# Exploring an antibody interface with a Pseudomonadaceae dehydratase

Target, a dehydratase from Pseudomonadaceae: MSAMPRTFDDLQVDDCLSLSRSISAADVALFAELCGDDNPLHMDDAFAAGTAFGRRVVHGMFSAALISAVHTRLTGPGFVYVGQNLSFKGPVHIGDTLSVEVRVAEKKAAKQVLVCESRVVNQNGVSVVEGRSALKALGAVSLDA

Starting antibody Fv, with heavy (HC) and light (LC) chains each numbered sequentially: VH: EVQLVESGGGLVQPGGSLRLSCAASGFSINDYSMHWVRQAPGKGLEWVGLIRPFSGNTIYDPKFQDRATISADNSKNTAYLQMNSLRAEDTAVYYCARGFLSRFDYWGQGTLVTVSS VL: DIQMTQSPSSLSASVGDRVTITCRASRDISNDLNWYQQKPGKAPKVLIYYTDRLQEGVPSRFSGSGSGTDYTLTISSLQPEDFATYYCLQSYEGPFTFGQGTKVEIK

The two are predicted to dock like this:
Amino acid sequence: MSAMPRTFDDLQVDDCLSLSRSISAADVALFAELCGDDNPLHMDDAFAAGTAFGRRVVHGMFSAALISAVHTRLTGPGFVYVGQNLSFKGPVHIGDTLSVEVRVAEKKAAKQVLVCESRVVNQNGVSVVEGRSALKALGAVSLDA
Amino acid sequence: EVQLVESGGGLVQPGGSLRLSCAASGFSINDYSMHWVRQAPGKGLEWVGLIRPFSGNTIYDPKFQDRATISADNSKNTAYLQMNSLRAEDTAVYYCARGFLSRFDYWGQGTLVTVSS
Amino acid sequence: DIQMTQSPSSLSASVGDRVTITCRASRDISNDLNWYQQKPGKAPKVLIYYTDRLQEGVPSRFSGSGSGTDYTLTISSLQPEDFATYYCLQSYEGPFTFGQGTKVEIK
């Protein structure tokens, strides 16, 4: 479902969205093929069995990429990422259910930038990713002839 | 606007049961954690448990594990607390709250349950 | 289970005073510490989450600090509307647990 377009002025501090999804083995395989990260820690349970994780872990960047999708749903198509900080707080495994939580924390009117805080949490209430994002409004300035 | 409204409180005899509802509006409970917190008269806040309706996963304080059940009905956008084998010490205002970004950002007004003969 | 020890249990203060309330967790809670304010007959409301993040609409005289097991709520200049009971909550792992509360009373 497409998000409705919103302008910088339409978005307010505390606007928020939470969306949930399950993570499948097929999702991980597709992400690895797309980005080229085929580290056996993510792809091979026998390899991962020799690590502290015990079995494959989902790419941290895959979990973080879900934050981008929720941004699009919250803001609509008129914004672009211009920065992000992330902390990876715990492992994600195939079969986990993740909730992705995003809130507008600040509006920087001069630059037309939203600062959003975000958290990815699993089915057991454990944070797996935390972060902040900066999104710049497209077409935020009227140009005189 | 986000709103939570508890209902189902009232007078209950010892050994009885309660079933409380938390009707939510302004968001889908399916995408959040929903929590129950209670407060006995003149006492502090006590967390009872949560549900994450998307997965159906629940977590309880061990003190309530054997006699509490938290559930959700996504079609009614409502969370429920069922407690059995009630005692006088279960007299409290029961609140529901929405979990978001590791805190309870919205609370209902609470519903009073009195356990007395 | 993680136990939260909050102190003091109560305090008396005058308008304009700096007030400090502390919470100690029995284990490291990785900054997943909230502060709530409750007035009589009302539901609690969150003031601060993740140790030092101020909830929208909460005055800047409220601040939080801490790490590991030790956390602090500070009110820099107490106002008449700040007389209330304050609770900490760890939201790091279930079961989530509140401190016992601190009643801030007018002197």

Every structure and effect described here comes from a computed assessment of the interface, not from measurement.

## 1. HC Asp31Leu

What happens when leucine replaces this CDR-H1 aspartate?

Prediction: The mutant is expected to be a far weaker binder and is dropped. HC Asp31 hydrogen bonds with target Ser18 and the Ser20 backbone. With leucine, the antibody cannot be placed reliably, so a need for polarity here is only an inference.

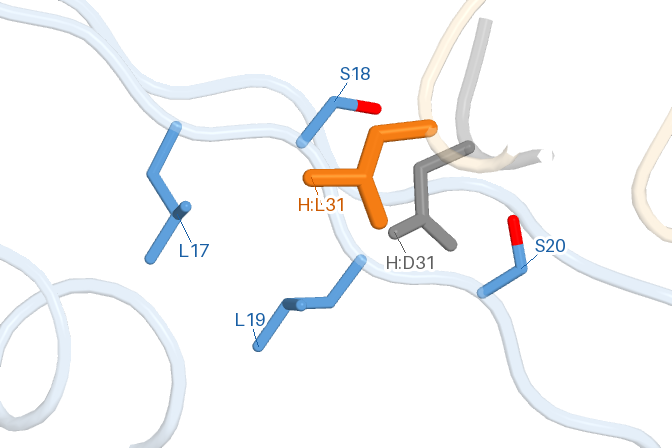
HC Asp31Leu overlaid on the earlier pose, with the old side chain gray, the new one orange and target Leu17 to Ser20 blue. These views use one predicted model apiece and draw its polar contacts as dashes; the text follows the consensus of the predictions, so the two can differ.

## 2. HC Leu101Gln

How does glutamine fare at this CDR-H3 position?

Prediction: It is predicted to destabilize the complex greatly, so leucine stays. HC Leu101 nestles among target Glu101, Arg103, Glu117, Ser118 and Arg119, probably against the nonpolar stems of the charged side chains. A polar amide may suit that surface poorly, though the mutant's own contacts are uncertain.

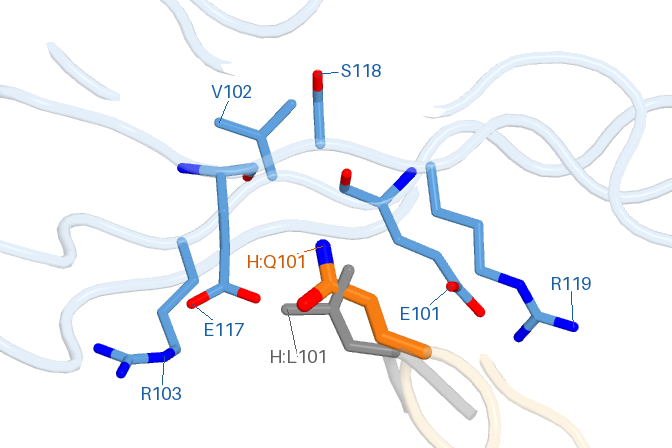
HC Leu101Gln overlaid on the earlier pose, near target Glu101, Arg103, Glu117 and Arg119.

## 3. LC Arg53Lys

What follows from exchanging one positive residue for another in CDR-L2?

Prediction: The exchange is predicted to be very harmful and is discarded. LC Arg53 forms a salt bridge with target Glu117, despite the nearby positive charge of target Arg132. The mutant yields no dependable arrangement; arginine's reach and broad charged group may matter.

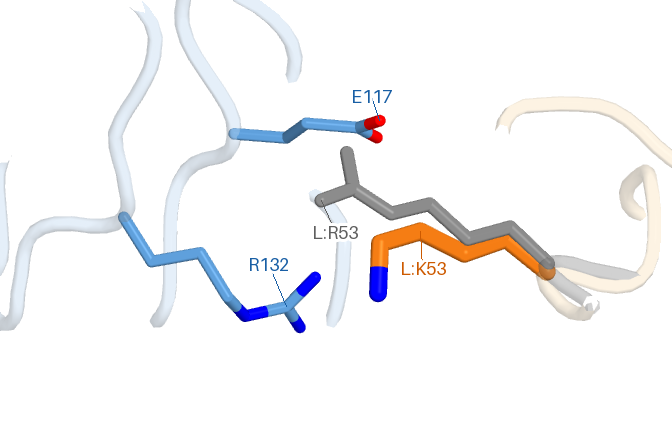
LC Arg53Lys beside target Glu117 and Arg132.

## 4. HC Phe54Thr

What if a CDR-H2 aromatic ring gives way to threonine?

Prediction: This mutant is expected to be a stronger binder and becomes the working design. HC Phe54 lies against target Ser20, Arg21 and Thr97, whereas threonine only grazes Ser20.

The antibody also shifts. HC Arg52 gains a salt bridge with target Glu101, meets Ser99 and leaves the like-charged Arg119. HC Asp31 and Tyr32 stop packing against target Ser18, and the tyrosine reaches target Cys16. The benefit plausibly comes from this repositioning.

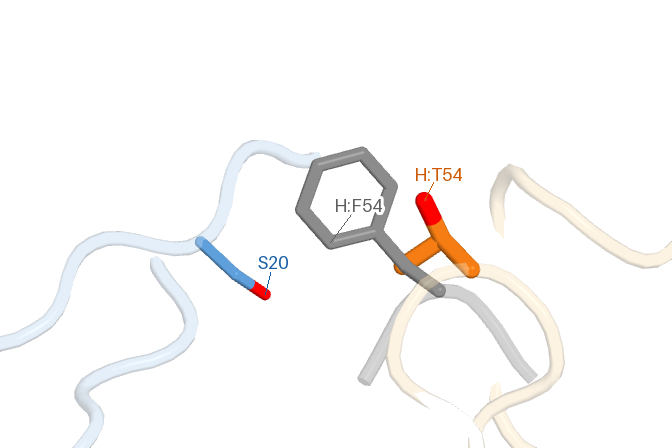
HC Phe54Thr near target Ser20, with the previous binder overlaid on the mutant's pose.

## 5. LC Tyr92Trp

How does a larger ring affect CDR-L3?

Prediction: Weaker binding is expected, and tyrosine remains. LC Tyr92 hydrogen bonds to the backbone of target Lys89 and pairs backbone to backbone with target Ser127. Tryptophan still rests on Lys89 but makes neither bond, and LC Glu93 loses its packing against target Val126.

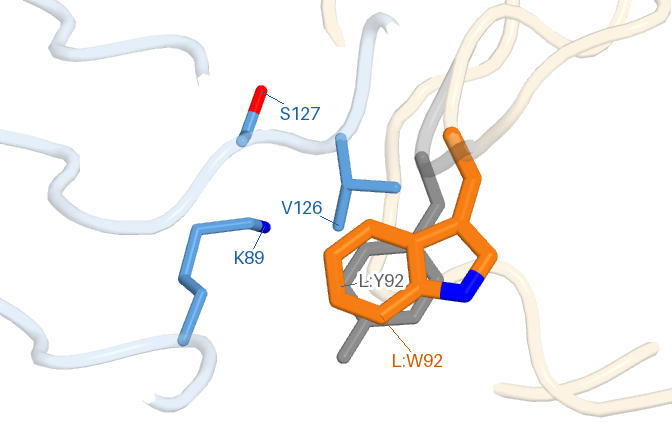
LC Tyr92Trp with target Lys89, Val126 and Ser127.

## 6. LC Tyr50Val

What does valine do in place of this CDR-L2 tyrosine?

Prediction: Valine is predicted to destabilize the complex and is not kept. LC Tyr50 leans on target Glu130, which the shorter valine scarcely reaches. LC Ser30 and Tyr92 each lose a contact with target Lys89, suggesting that the ring helps seat the light chain.

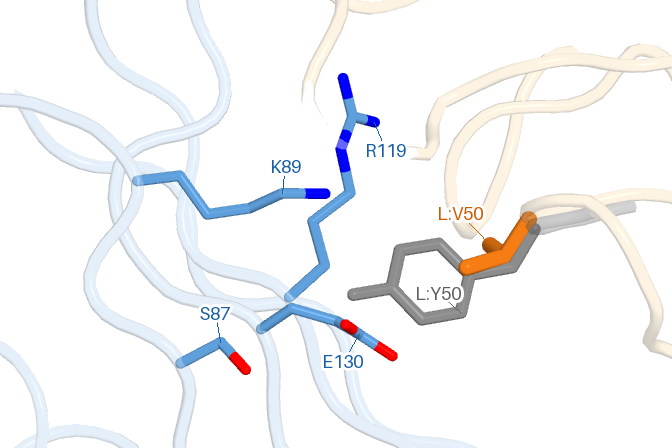
LC Tyr50Val with target Ser87, Lys89, Arg119 and Glu130.

## 7. LC Tyr92Asp

What is the effect of an acidic residue at this CDR-L3 site?

Prediction: The mutation is predicted to be harmful and is set aside. Aspartate preserves the backbone pairing with target Ser127 but loses tyrosine's packing and hydrogen bond with target Lys89. No salt bridge replaces them, and LC Ser30 also loses a bond to that lysine.

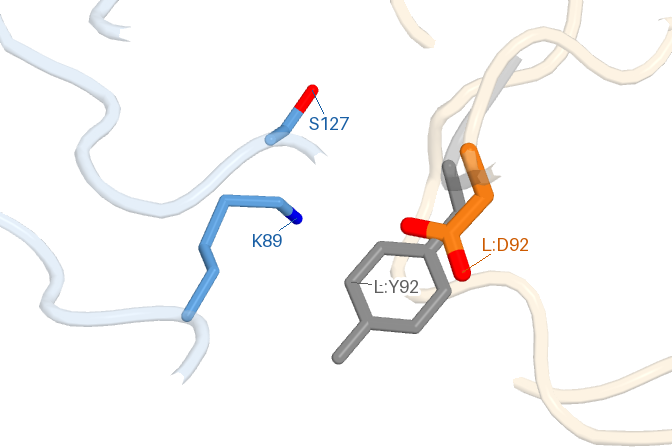
LC Tyr92Asp beside target Lys89 and Ser127.

## 8. HC Asp31Asn

What happens when the CDR-H1 aspartate becomes a neutral amide?

Prediction: Asparagine is predicted to stabilize the complex and joins HC Thr54 in the working design. Since the shift, HC Asp31 only brushes target Ser18. Asparagine hydrogen bonds to the backbones of target Cys16 and Ser18 and rests against Leu17. Unlike aspartate or leucine, its side chain can both donate and accept hydrogen bonds, which likely suits this strand.

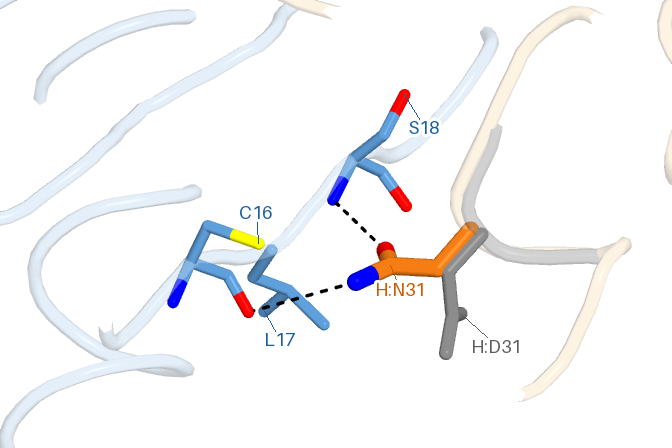
HC Asp31Asn alongside target Cys16, Leu17 and Ser18.

## 9. HC Leu101His

How does histidine compare with the CDR-H3 leucine?

Prediction: A much weaker binder is expected, so the working design is unchanged. Leucine fits between the target strands carrying Glu101 and Arg119, while the mutant has no trustworthy placement. Together with the glutamine result, this suggests a preference for a compact, nonpolar side chain.

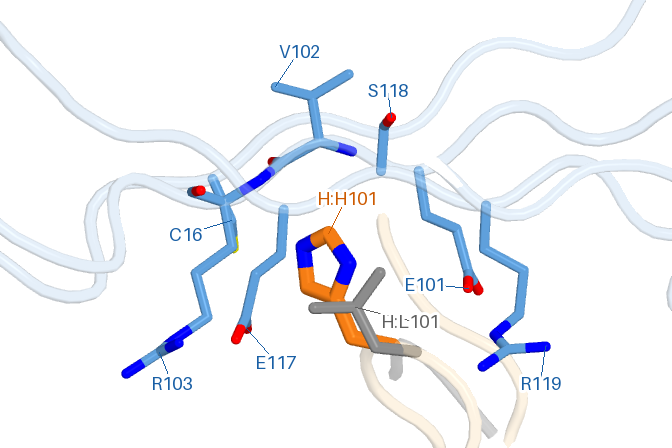
HC Leu101His overlaid on the earlier pose, near target Glu101, Arg103, Glu117 and Arg119.

## 10. LC Ser30Thr

What does an extra methyl group do in CDR-L1?

Prediction: It is predicted to be harmless but offers no clear gain, so serine stays. Both residues hydrogen bond to target Lys89 through backbone and side chain, which probably explains their similar standing.

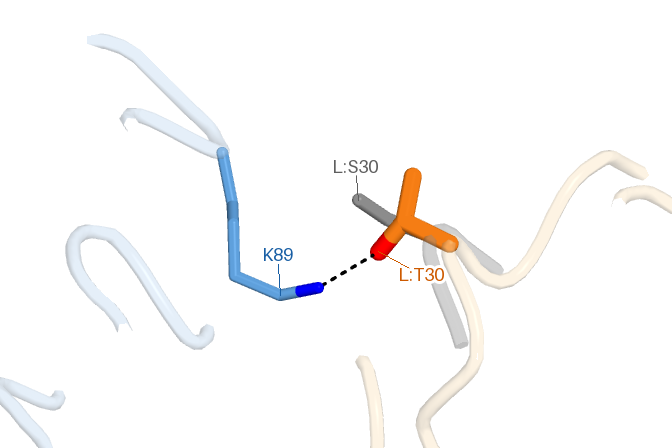
LC Ser30Thr next to target Lys89.

## 11. HC Phe100Leu

What if leucine takes the place of this CDR-H3 ring?

Prediction: The mutant is expected to be a weaker binder and is dropped. HC Phe100 covers target Cys16, Leu17, Glu101 and Val102; leucine keeps Cys16 and otherwise meets Asp14 and Arg103. Although new hydrogen bonds appear elsewhere, HC Asn31 loses its bonds to the target backbone. The ring may help hold neighboring loops in position.

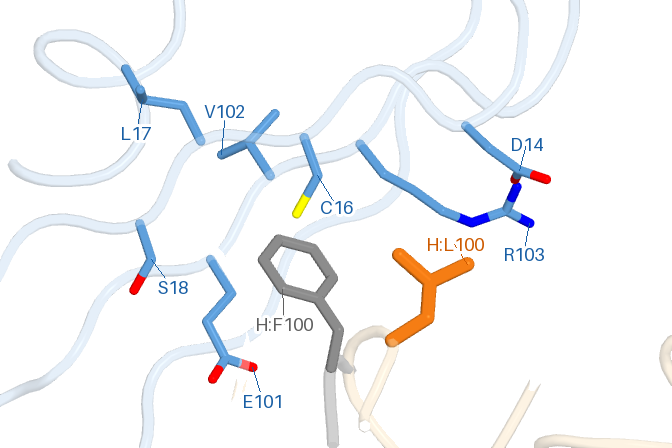
HC Phe100Leu among target Asp14, Cys16, Leu17, Glu101, Val102 and Arg103.

## 12. LC Asp32Gln

How does the complex respond to glutamine at this CDR-L1 site?

Prediction: The mutation is predicted to destabilize it severely, and aspartate is retained. LC Asp32 forms salt bridges with target Lys89 and Arg119 and hydrogen bonds to Ser127. Glutamine instead bonds to target Glu130, which loses its salt bridge with LC Arg53. Removing the negative charge between two positive residues is the likely cost.

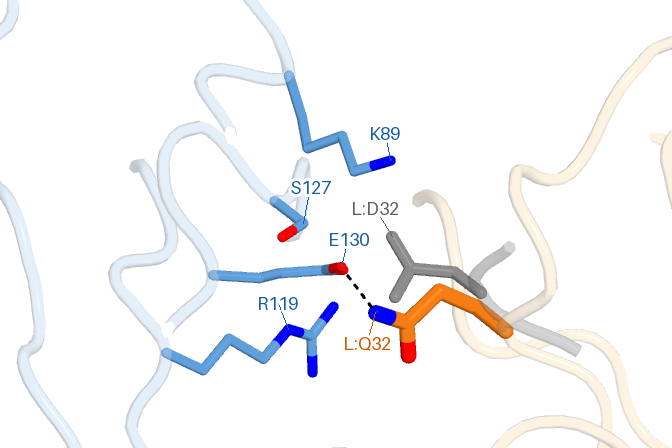
LC Asp32Gln with target Lys89, Arg119, Ser127 and Glu130.

## 13. LC Phe96Tyr

What comes of adding a hydroxyl to this CDR-L3 ring?

Prediction: The addition is predicted to be helpful and enters the working design. LC Phe96 hardly reaches target Gly125. Tyrosine settles against that glycine and hydrogen bonds to its backbone and to target Arg119, so the hydroxyl appears to engage polar partners that phenylalanine cannot.

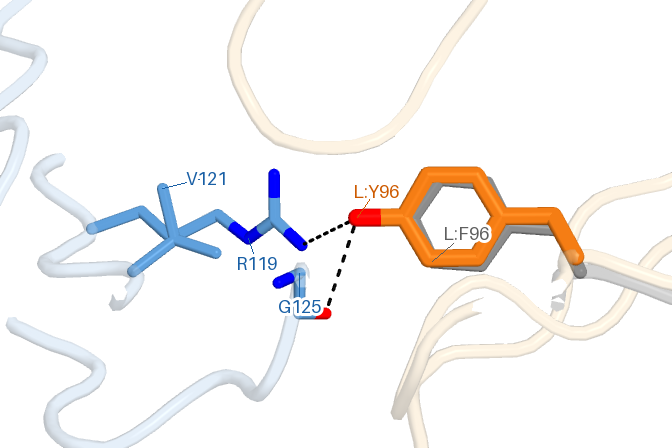
LC Phe96Tyr with target Arg119, Val121 and Gly125.

## 14. LC Glu93Pro

What happens when proline enters CDR-L3?

Prediction: Proline is predicted to be harmful, so glutamate stays. LC Glu93 sits against target Val126, whereas proline only skims target Asn124, Gly125 and Val126. LC Tyr92 picks up contact with that valine, apparently too little to compensate.

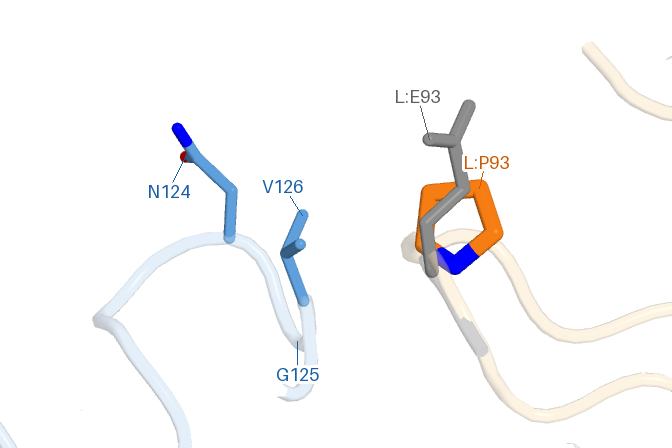
LC Glu93Pro beside target Asn124, Gly125 and Val126.

## 15. LC Tyr92Asp

How does this mutation fare with HC Asn31 and LC Tyr96 in place?

Prediction: It is again expected to give a weaker binder, and tyrosine stays. The backbone pairing with target Ser127 survives, but the hydrogen bond to target Lys89 and the packing against both residues disappear. Tryptophan also loses that bond, suggesting that tyrosine's hydroxyl and reach matter together.

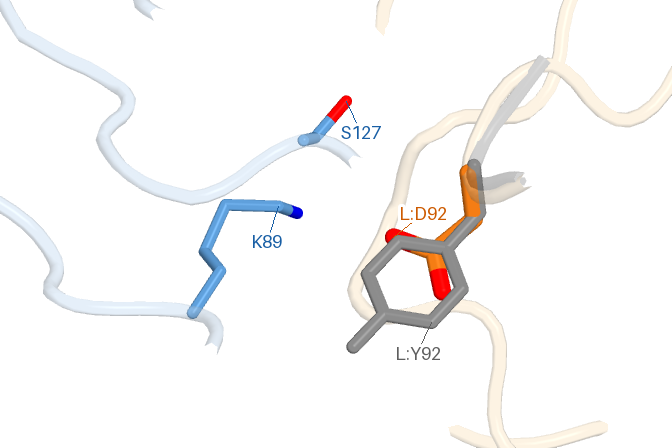
LC Tyr92Asp with target Lys89 and Ser127.

## What this target wants from a binder

The best design carries HC Asp31Asn, HC Phe54Thr and LC Phe96Tyr. Its interface is modelled with confidence, and it is expected to be a far stronger binder than the starting antibody.

Final design: VH: EVQLVESGGGLVQPGGSLRLSCAASGFSINNYSMHWVRQAPGKGLEWVGLIRPTSGNTIYDPKFQDRATISADNSKNTAYLQMNSLRAEDTAVYYCARGFLSRFDYWGQGTLVTVSS VL: DIQMTQSPSSLSASVGDRVTITCRASRDISNDLNWYQQKPGKAPKVLIYYTDRLQEGVPSRFSGSGSGTDYTLTISSLQPEDFATYYCLQSYEGPYTFGQGTKVEIK

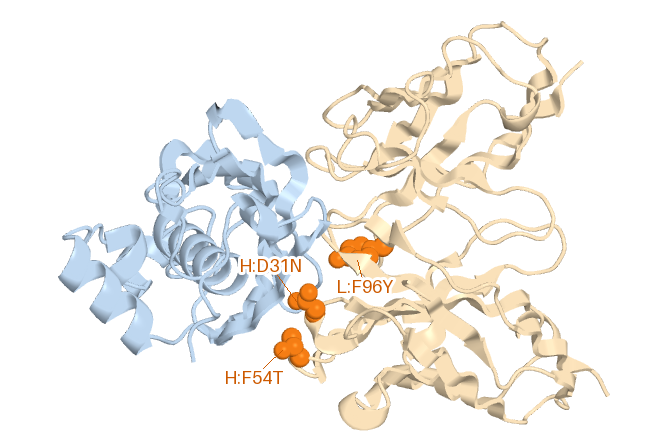
The whole final complex, with the target pale blue, the binder pale orange and the side chains that differ from the start as orange spheres.

On the heavy chain, the predictions favor nonpolar packing across the target's strands, with an aromatic ring at HC 100 and leucine at HC 101. They also favor an amide at HC 31 to bond with the target backbone, and threonine over phenylalanine at HC 54, in a pose where HC Arg52 pairs with target Glu101.

On the light chain, they favor well-placed charges: LC Asp32 by target Lys89, and LC Arg53 by target Glu117 and Glu130. Tyrosines are preferred at LC 50 for packing against target Glu130, at LC 92 for bonding to target Lys89, and at LC 96 for bonding to target Arg119 and Gly125. LC 30 accepts serine or threonine.

The largest predicted penalties come from glutamine or histidine at HC 101, leucine at HC 31, glutamine at LC 32 and even the conservative lysine at LC 53. The predictions also discourage smaller aliphatic replacements for HC Phe100 or LC Tyr50, tryptophan or aspartate at LC 92, and proline at LC 93.